Substitutions in a minibinder against a DUF7014 domain-containing protein

Target, a DUF7014 domain-containing protein from Pectinatus: MKNDFQFAFLAVAVRLLDKYKFNIALNTLIKAQEYYSTEDYQKSLTNALLALDNTMHSICMNKKWINTVGSRSKLINVICNSKLIPGYLQNQYTSLVNILRIDPLSLRHKDHYKTSDDIPEYFTAFALQSTIASIIFLIRAYEDTEKLDLVKK

Starting binder: QFTVKDMKKLLKLFKKNLKEFKKNMKKDLKKSSDGDSEDKERQLRAAEYYLEAKEETIKHNEKALKKLEEEEKQ

Co-folded model of the target and the binder:
């Protein structure tokens, strides 16, 4: 099946999100996959971005790096400044966000208003898979900080 | 309007960005001359997670795109 790779990645991400009770990100990621499966690629990309944002938010709240909901740019700055990920990864995250926002900001202002006709399946599949991969690596990095905290309190 | 050619350009951009990421990892490894920063080692593991996940994603999508190009020819 064309999507076997995507489903394998999704299963890993879902298991990790459930393990740490990141339920908002979990449910949102499942919605992104459901919209992809029903060919609503705009809503798939929107929910993928929300799942990524919610994953970062949950990590920052659990680590107590933030007290309230912050902007997307604040979340990635906090994650890099707290050394969850190397600072040079910030550019990689920014590139992914720009891809995921292609429909809400650029297509509607410049092109004819069609919600799914301008977004091909293969673009959406790549964007969704890249988002799932990003969620997985963020949670694995979070796991490592939690293991270190347990050893040193 | 987004085409298979545009997707090829996008994948090439991500591969280029991943090559730059690998350069930064190699620099971090060289700077770690047996220094023992736990934060540095943990950050390098995070970089390894990122690299593994993104290489698999790019490789899969390059294969999928080649199949799509073949179908467009016939």
């Amino acid at each position: 099946m064309k999507n076997d790779f995507q489903f394998a990645f999704l299963a890993v991400a879902v298991r990790l999100l459930d393990k740490y009770k990141f339920n908002i990100a979990l449910n949102t990621l499942i919605k992104a996959q459901e919209y992809y499966s029903t060919e609503d690629y705009q809503k798939s990309l929107t929910n993928a971005l929300l799942a990524l944002d919610n994953t970062m938010h949950s990590i920052c709240m659990n680590k107590k790096w933030i007290n309230t909901v912050g902007s997307r740019s604040k979340l990635i700055n906090v994650i890099c400044n707290s050394k969850l990920i190397p600072g040079y990864l910030q550019n990689q995250y920014t590139s992914l966000v720009n891809i995921l926002r292609i429909d809400p900001l650029s297509l509607r202002h410049k092109d004819h208003y069609k919600t799914s006709d301008d977004i091909p399946e293969y673009f959406t599949a790549f964007a969704l898979q890249s988002t799932i991969a990003s969620i997985i690596f963020l949670i694995r990095a979070y796991e490592d900080t939690e293991k270190l905290d347990l050893v040193k309190k | 309007q987004f085409t298979v050619k545009d997707m090829k350009k996008l994948l090439k951009l991500f591969k280029k960005n991943l090559k730059e990421f690998k350069k930064n990892m190699k620099k971090d490894l060289k700077k770690s001359s047996d220094g023992d920063s736990e934060d540095k080692e943990r950050q390098l593991r995070a970089a390894e997670y990122y690299l593994e996940a993104k290489e698999e994603t790019i490789k899969h999508n390059e294969k999928a795109l080649k199949k799509l190009e073949e179908e467009e020819k016939q």

All structures and binding outcomes here were computed, not measured.

Trial 1. N17Q/R42W/L68F changed both binder helices. N17 had hydrogen-bonded to target Q92, R42 to the backbone of target K83, and L68 had rested on target Y122. Predicted binding fell sharply. No reliable pose emerged to show which substitution was responsible.

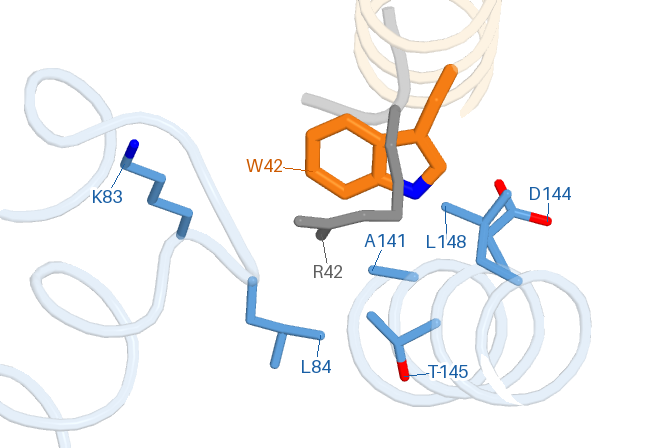
R42W overlaid on the earlier pose, with the old side chain gray, the new one orange and target residues, including K83 and D144, blue. Each close-up shows one of several predicted models, with close polar atoms joined by dashes; the text follows the consensus of the predictions, so the two can differ.

Trial 2. L10F/N24V/Y49W replaced L10, against target I99, F123 and F126; N24, against target Y88; and Y49, which lay along target F137, R140 and A141 and hydrogen-bonded to D144. The design ranked far lower and could not be placed confidently. The larger rings may have crowded the interface.

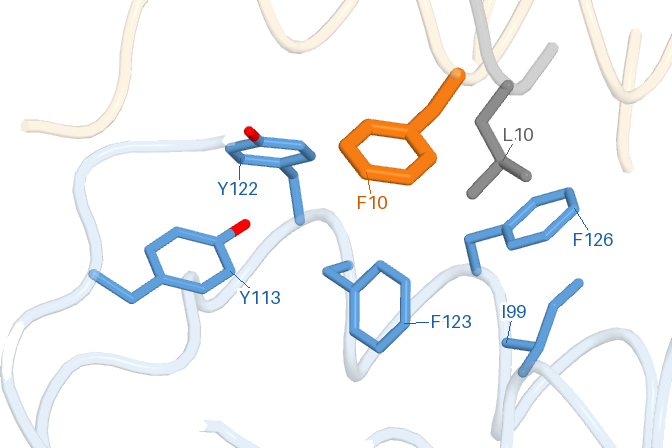
L10F beside target I99, F123 and F126.

Trial 3. H60Y/N61Q altered neighbors in binder helix 2. H60 had touched target F5, while N61 had touched target F126 and hydrogen-bonded to Q129. Computed binding went far down, leaving no dependable structure to explain why.

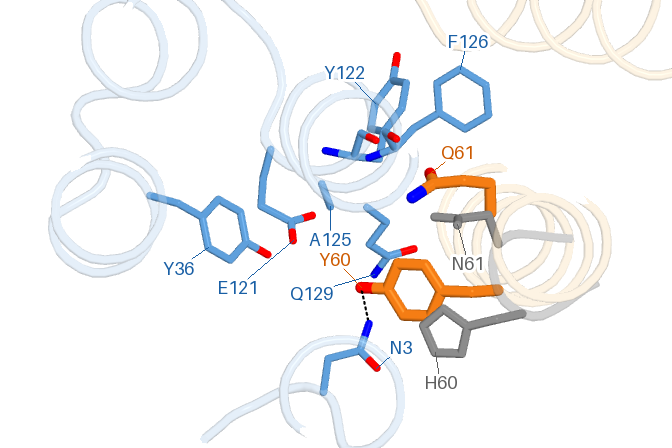
H60Y/N61Q near target Y122, F126 and Q129.

Trial 4. In L11W/Q43V, the original leucine had met target F126, and the glutamine target K83, I85 and P86. The variant was predicted to bind much worse. Its pose was uncertain, but tryptophan's bulk or valine's low helix propensity could have contributed.

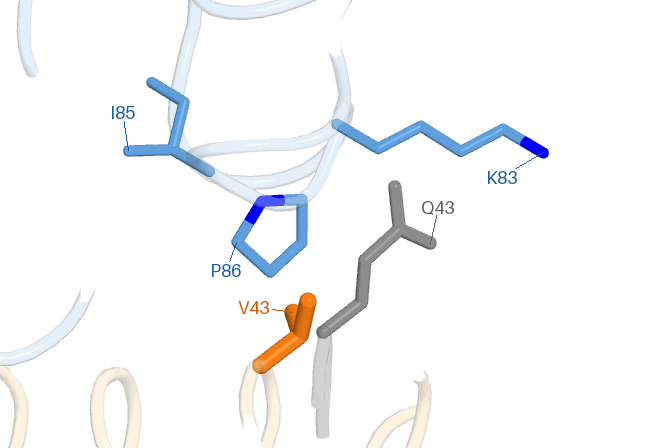
Q43V with target K83, I85 and P86.

Trial 5. F21I/Q43L/Y49D changed the binder's contacts with target Y88 and L89, the K83 loop, and the helix bearing F137 and D144, respectively. It ranked far lower, with no trustworthy pose. One possible cause was trading a well-packed ring for a negative charge near target D144.

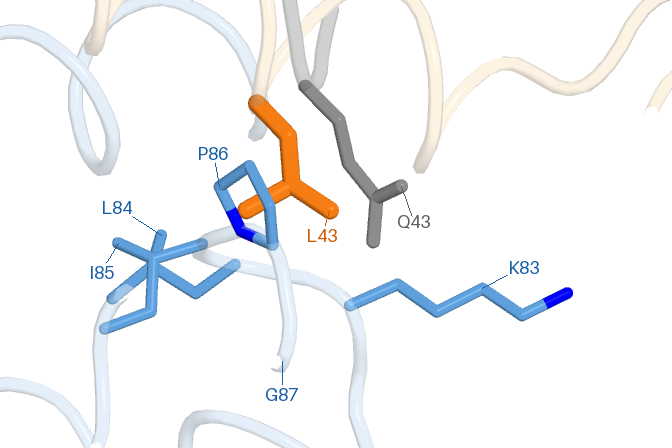
Q43L overlaid on the earlier pose, near target K83, I85 and P86.

Trial 6. E20Q/K54H replaced E20 in helix 1, which had no stable contact, and K54 in helix 2, which had hydrogen-bonded to target S130 and S134. The design was predicted to bind much better and became the running best. Q20 met target Q92, while H54 kept a bond to target S134 and nestled against L96, S130 and A133. A compact polar ring may suit this partly hydrophobic patch, although neither substitution was tested alone.

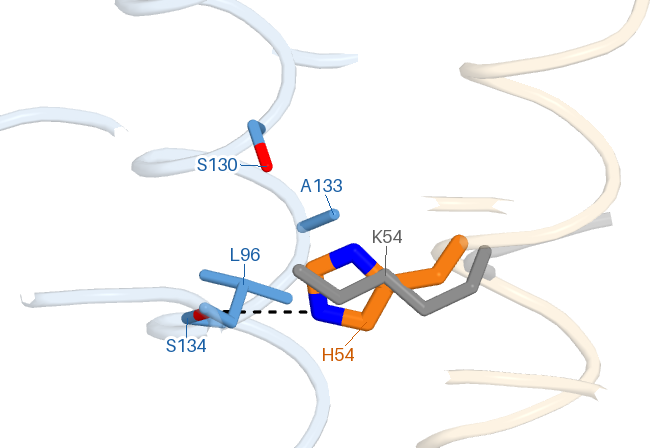
K54H among target L96, S130, A133 and S134.

Trial 7. F2K/M25I changed F2, in the binder's N-terminal loop against target P120, Y122 and F123, and M25, against target Y88. Computed binding dropped steeply. The pose was unresolved, though lysine would plausibly be a poor partner for a proline and two aromatic rings.

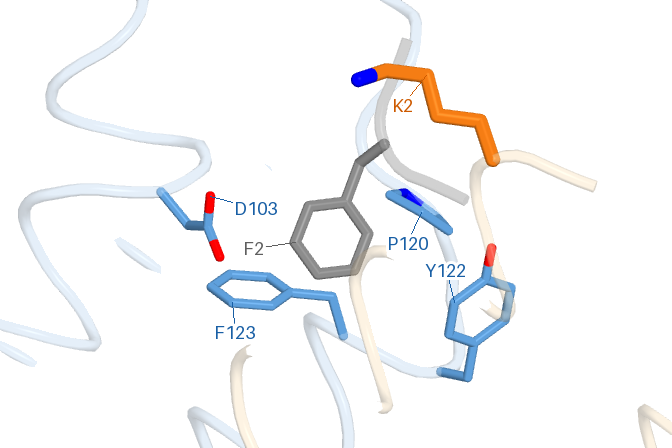
F2K overlaid on the earlier pose, by target P120, Y122 and F123.

Trial 8. V4I/D28F altered opposite ends of helix 1, where V4 had touched target Y122 and D28 target Y88. The ranking was about the same, and neither was kept. Both new residues retained those partners, but binder F21 and M25 lost target Y88, perhaps offsetting any benefit of the added bulk.

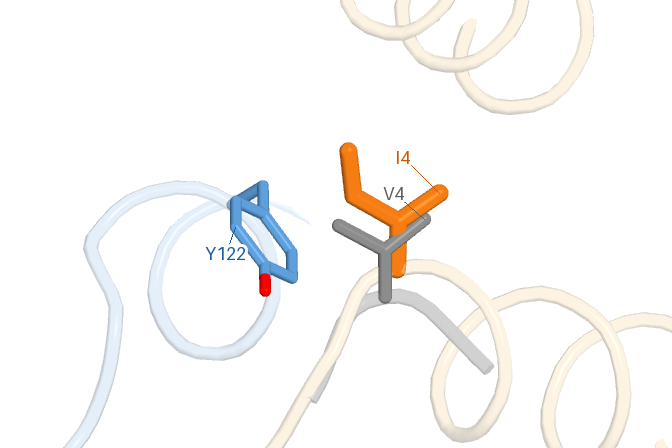
V4I next to target Y122.

Trial 9. E38Q/Y50I changed two helix 2 residues: E38 had grazed target L148 and K152, and Y50 had leaned on target L89 and F137. The design ranked far lower. The binder adopted a different pose, with I50 against target L96 and I99, suggesting that the tyrosine had helped set its orientation.

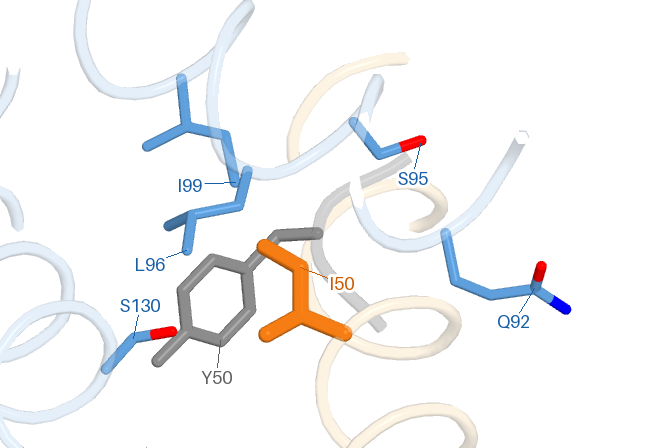
Y50I near target L96 and I99, with the old binder overlaid on the new pose.

Trial 10. L10I/L11F replaced two helix 1 leucines on target F126, the first also reaching I99 and F123. Predicted binding was essentially unchanged, and the running best stood. I10 lost target I99, but both new residues still met F126, as did binder I58. This patch apparently accepted some variation in hydrophobic shape.

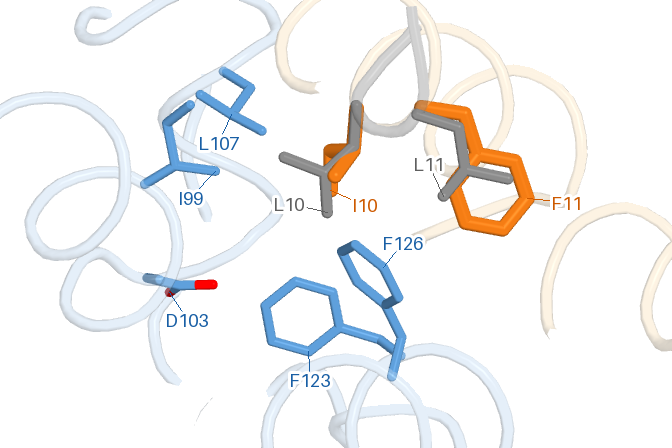
L10I/L11F with target I99, F123 and F126.

Trial 11. Q1N/F2Q/N24D changed residues that had touched target D118, the P120/Y122/F123 patch and Y88, respectively. The variant was predicted to bind far worse. D24 stayed on target Y88, but N1 and Q2 had no lasting contacts, and target Y122 shifted from binder V4 to T3 and D6. Losing the phenyl ring probably unseated the N-terminus.

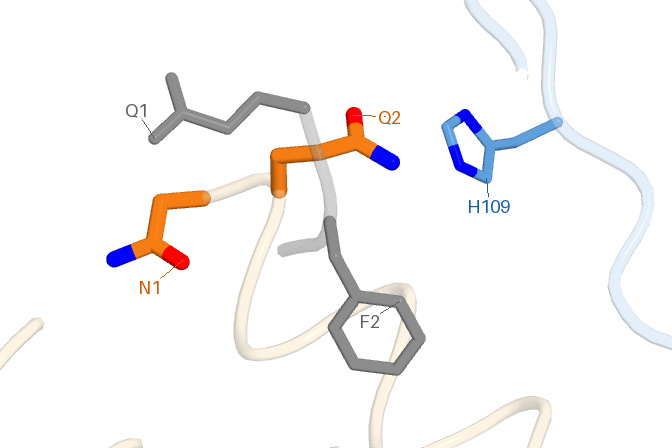
Q1N/F2Q and target H109, with the old binder overlaid on the new pose.

Trial 12. F21V/T57V/H60Y replaced F21, on target Y88 and L89; T57, on target F126 and Q129; and H60, on target F5. The design ranked higher and became the running best. V21 met target L89 and Q92, V57 added target F5 and F9, and Y60 added target Q129. Exchanging threonine's hydroxyl for a methyl plausibly suited the surrounding phenylalanines, but the gain belonged to the three together. H60Y had also been in trial 3, so it was evidently not harmful in every setting.

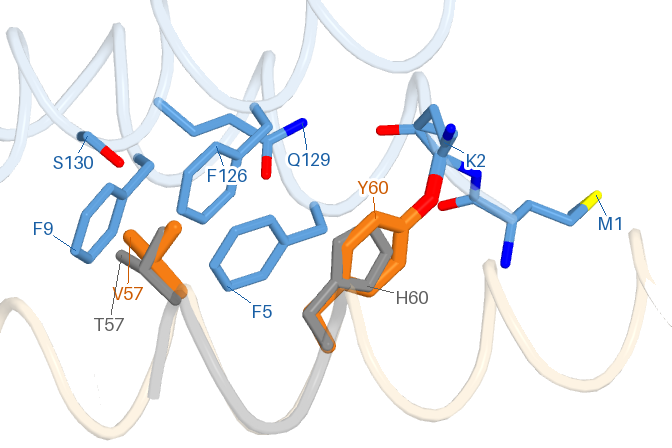
T57V/H60Y among target F5, F9, F126 and Q129.

Trial 13. In F2D/A47K, the original F2 had contacted target P104, L105, P120, Y122 and F123, and A47 in helix 2 had touched target Y88. Computed binding went far down. K47 hydrogen-bonded to target Y88, but D2 only brushed target R108, and binder V4 again lost target Y122. Every polar replacement of F2 had accompanied a large loss, suggesting a hydrophobic anchor, though none was made alone.

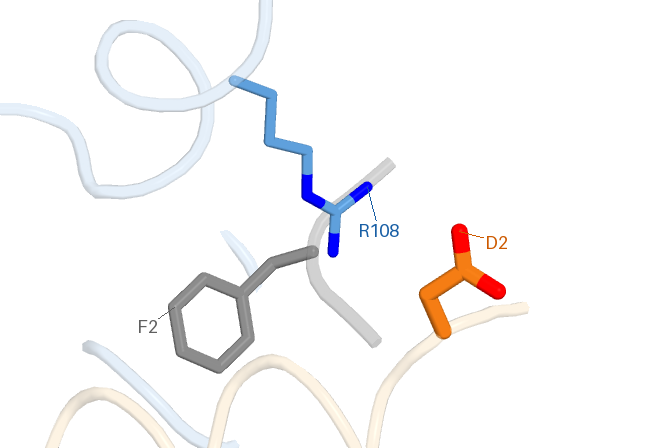
F2D and target R108, with the old binder overlaid on the new pose.

Trial 14. M25L/R42L replaced M25, on target Y88, and R42, which had bonded to the backbone of target K83 and L84 and touched D144 and T145. The ranking hardly moved, and the pair was dropped. L25 only grazed target Y88, while L42 met target D144 and L148. A new salt bridge from binder E38 to target K152 and a bond from binder Q43 to the target K83 backbone may have compensated.

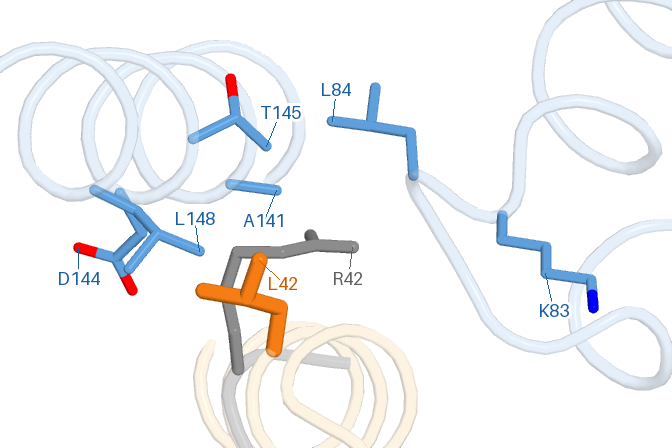
R42L beside target K83, L84, D144 and L148.

Trial 15. E38D/N61Q shortened a side chain skimming target L148 and K152 and lengthened one contacting target F126 and Q129. Computed binding stayed about level, and neither was retained. Q61 preserved both the packing and the hydrogen bond to target Q129, which probably explained the tolerance. This design contained both substitutions from trial 3, so their effect seemed to depend on the surrounding sequence.

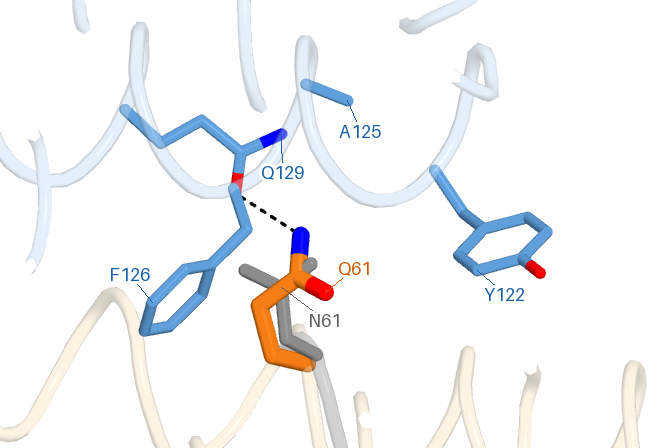
N61Q with target F126 and Q129.

Trial 16. Q1I/Y49P replaced Q1, by target D118, and Y49, which had spanned target F137, R140, A141 and D144. The design ranked far lower. I1 scarcely reached target H112, and P49 held no stable contact. Proline removed the ring and its hydrogen bond and may also have distorted helix 2.

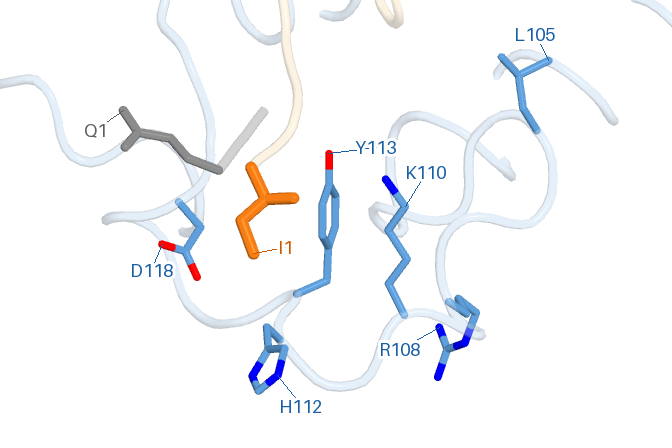
Q1I near target H112 and D118.

Trial 17. R42L/E55G again removed the arginine bonded to the target K83 loop, along with a helix 2 glutamate that had no regular target partner. Predicted binding was much the same, so the running best remained. L42 lay against target D144, T145 and L148, and G55 stayed out of contact. The bonds from binder E38 and Q43 seen in trial 14 reappeared, supporting the idea of compensation.

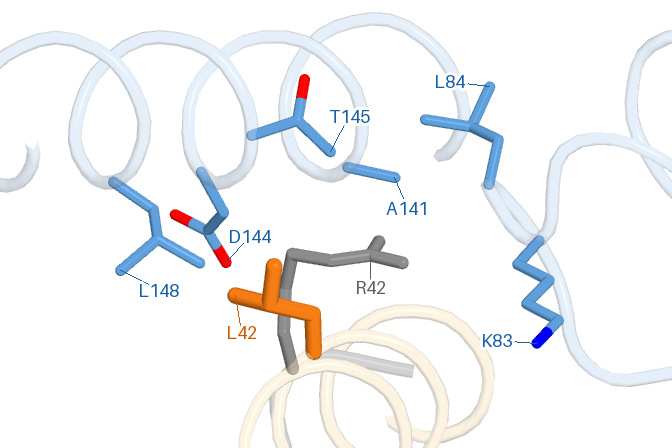
R42L with target D144, T145 and L148.

Trial 18. E38P/D39Q replaced two acidic residues early in helix 2, both only glancing off target L148, with E38 also near target K152 and D39 near target K83. The design ranked about equally and was not kept. Both new residues settled against target L148. Proline was probably tolerated because the first turn of a helix needs no backbone NH donor.

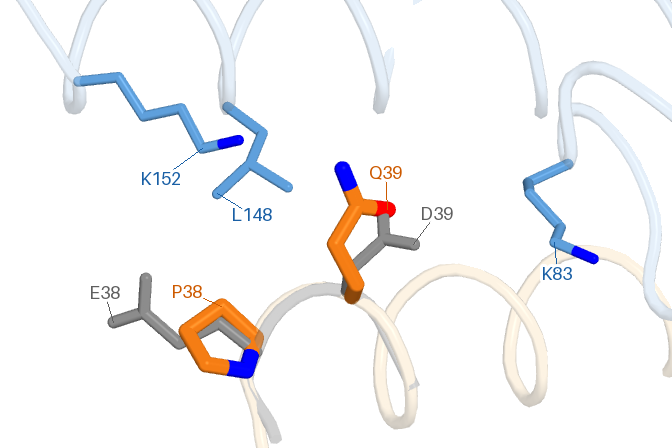
E38P/D39Q near target K83, L148 and K152.

The best design overall came from trial 12 and carried E20Q/F21V/K54H/T57V/H60Y. It was predicted to bind far better than the start, with a confidently modelled interface.

Final binder: QFTVKDMKKLLKLFKKNLKQVKKNMKKDLKKSSDGDSEDKERQLRAAEYYLEAHEEVIKYNEKALKKLEEEEKQ

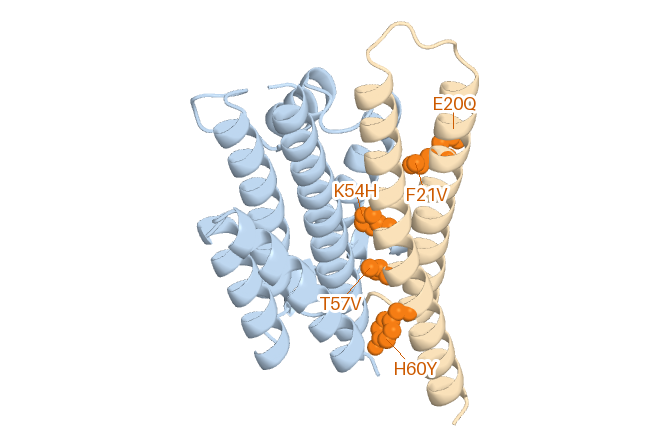
The final complex, with the target pale blue, the binder pale orange and side chains that differ from the start as orange spheres.

The predictions favored a binder that covered the target's hydrophobic patches, with F2 near target P120, Y122 and F123, nonpolar residues at 7, 10, 11 and 14 around target F126, and Y49 and Y50 on target F137. The gains came in groups: a neutral amide at 20 with a histidine at 54 facing target L96 and S134, then valines at 21 and 57 with a tyrosine at 60, the last two against target F5. Binder positions 4, 28, 38 and 39 accepted some change, and leucine could stand in for R42. The predictions argued against polar residues at binder position 2 and against replacing Y49 or Y50, although each of those lessons was inferred from substitutions made in combination.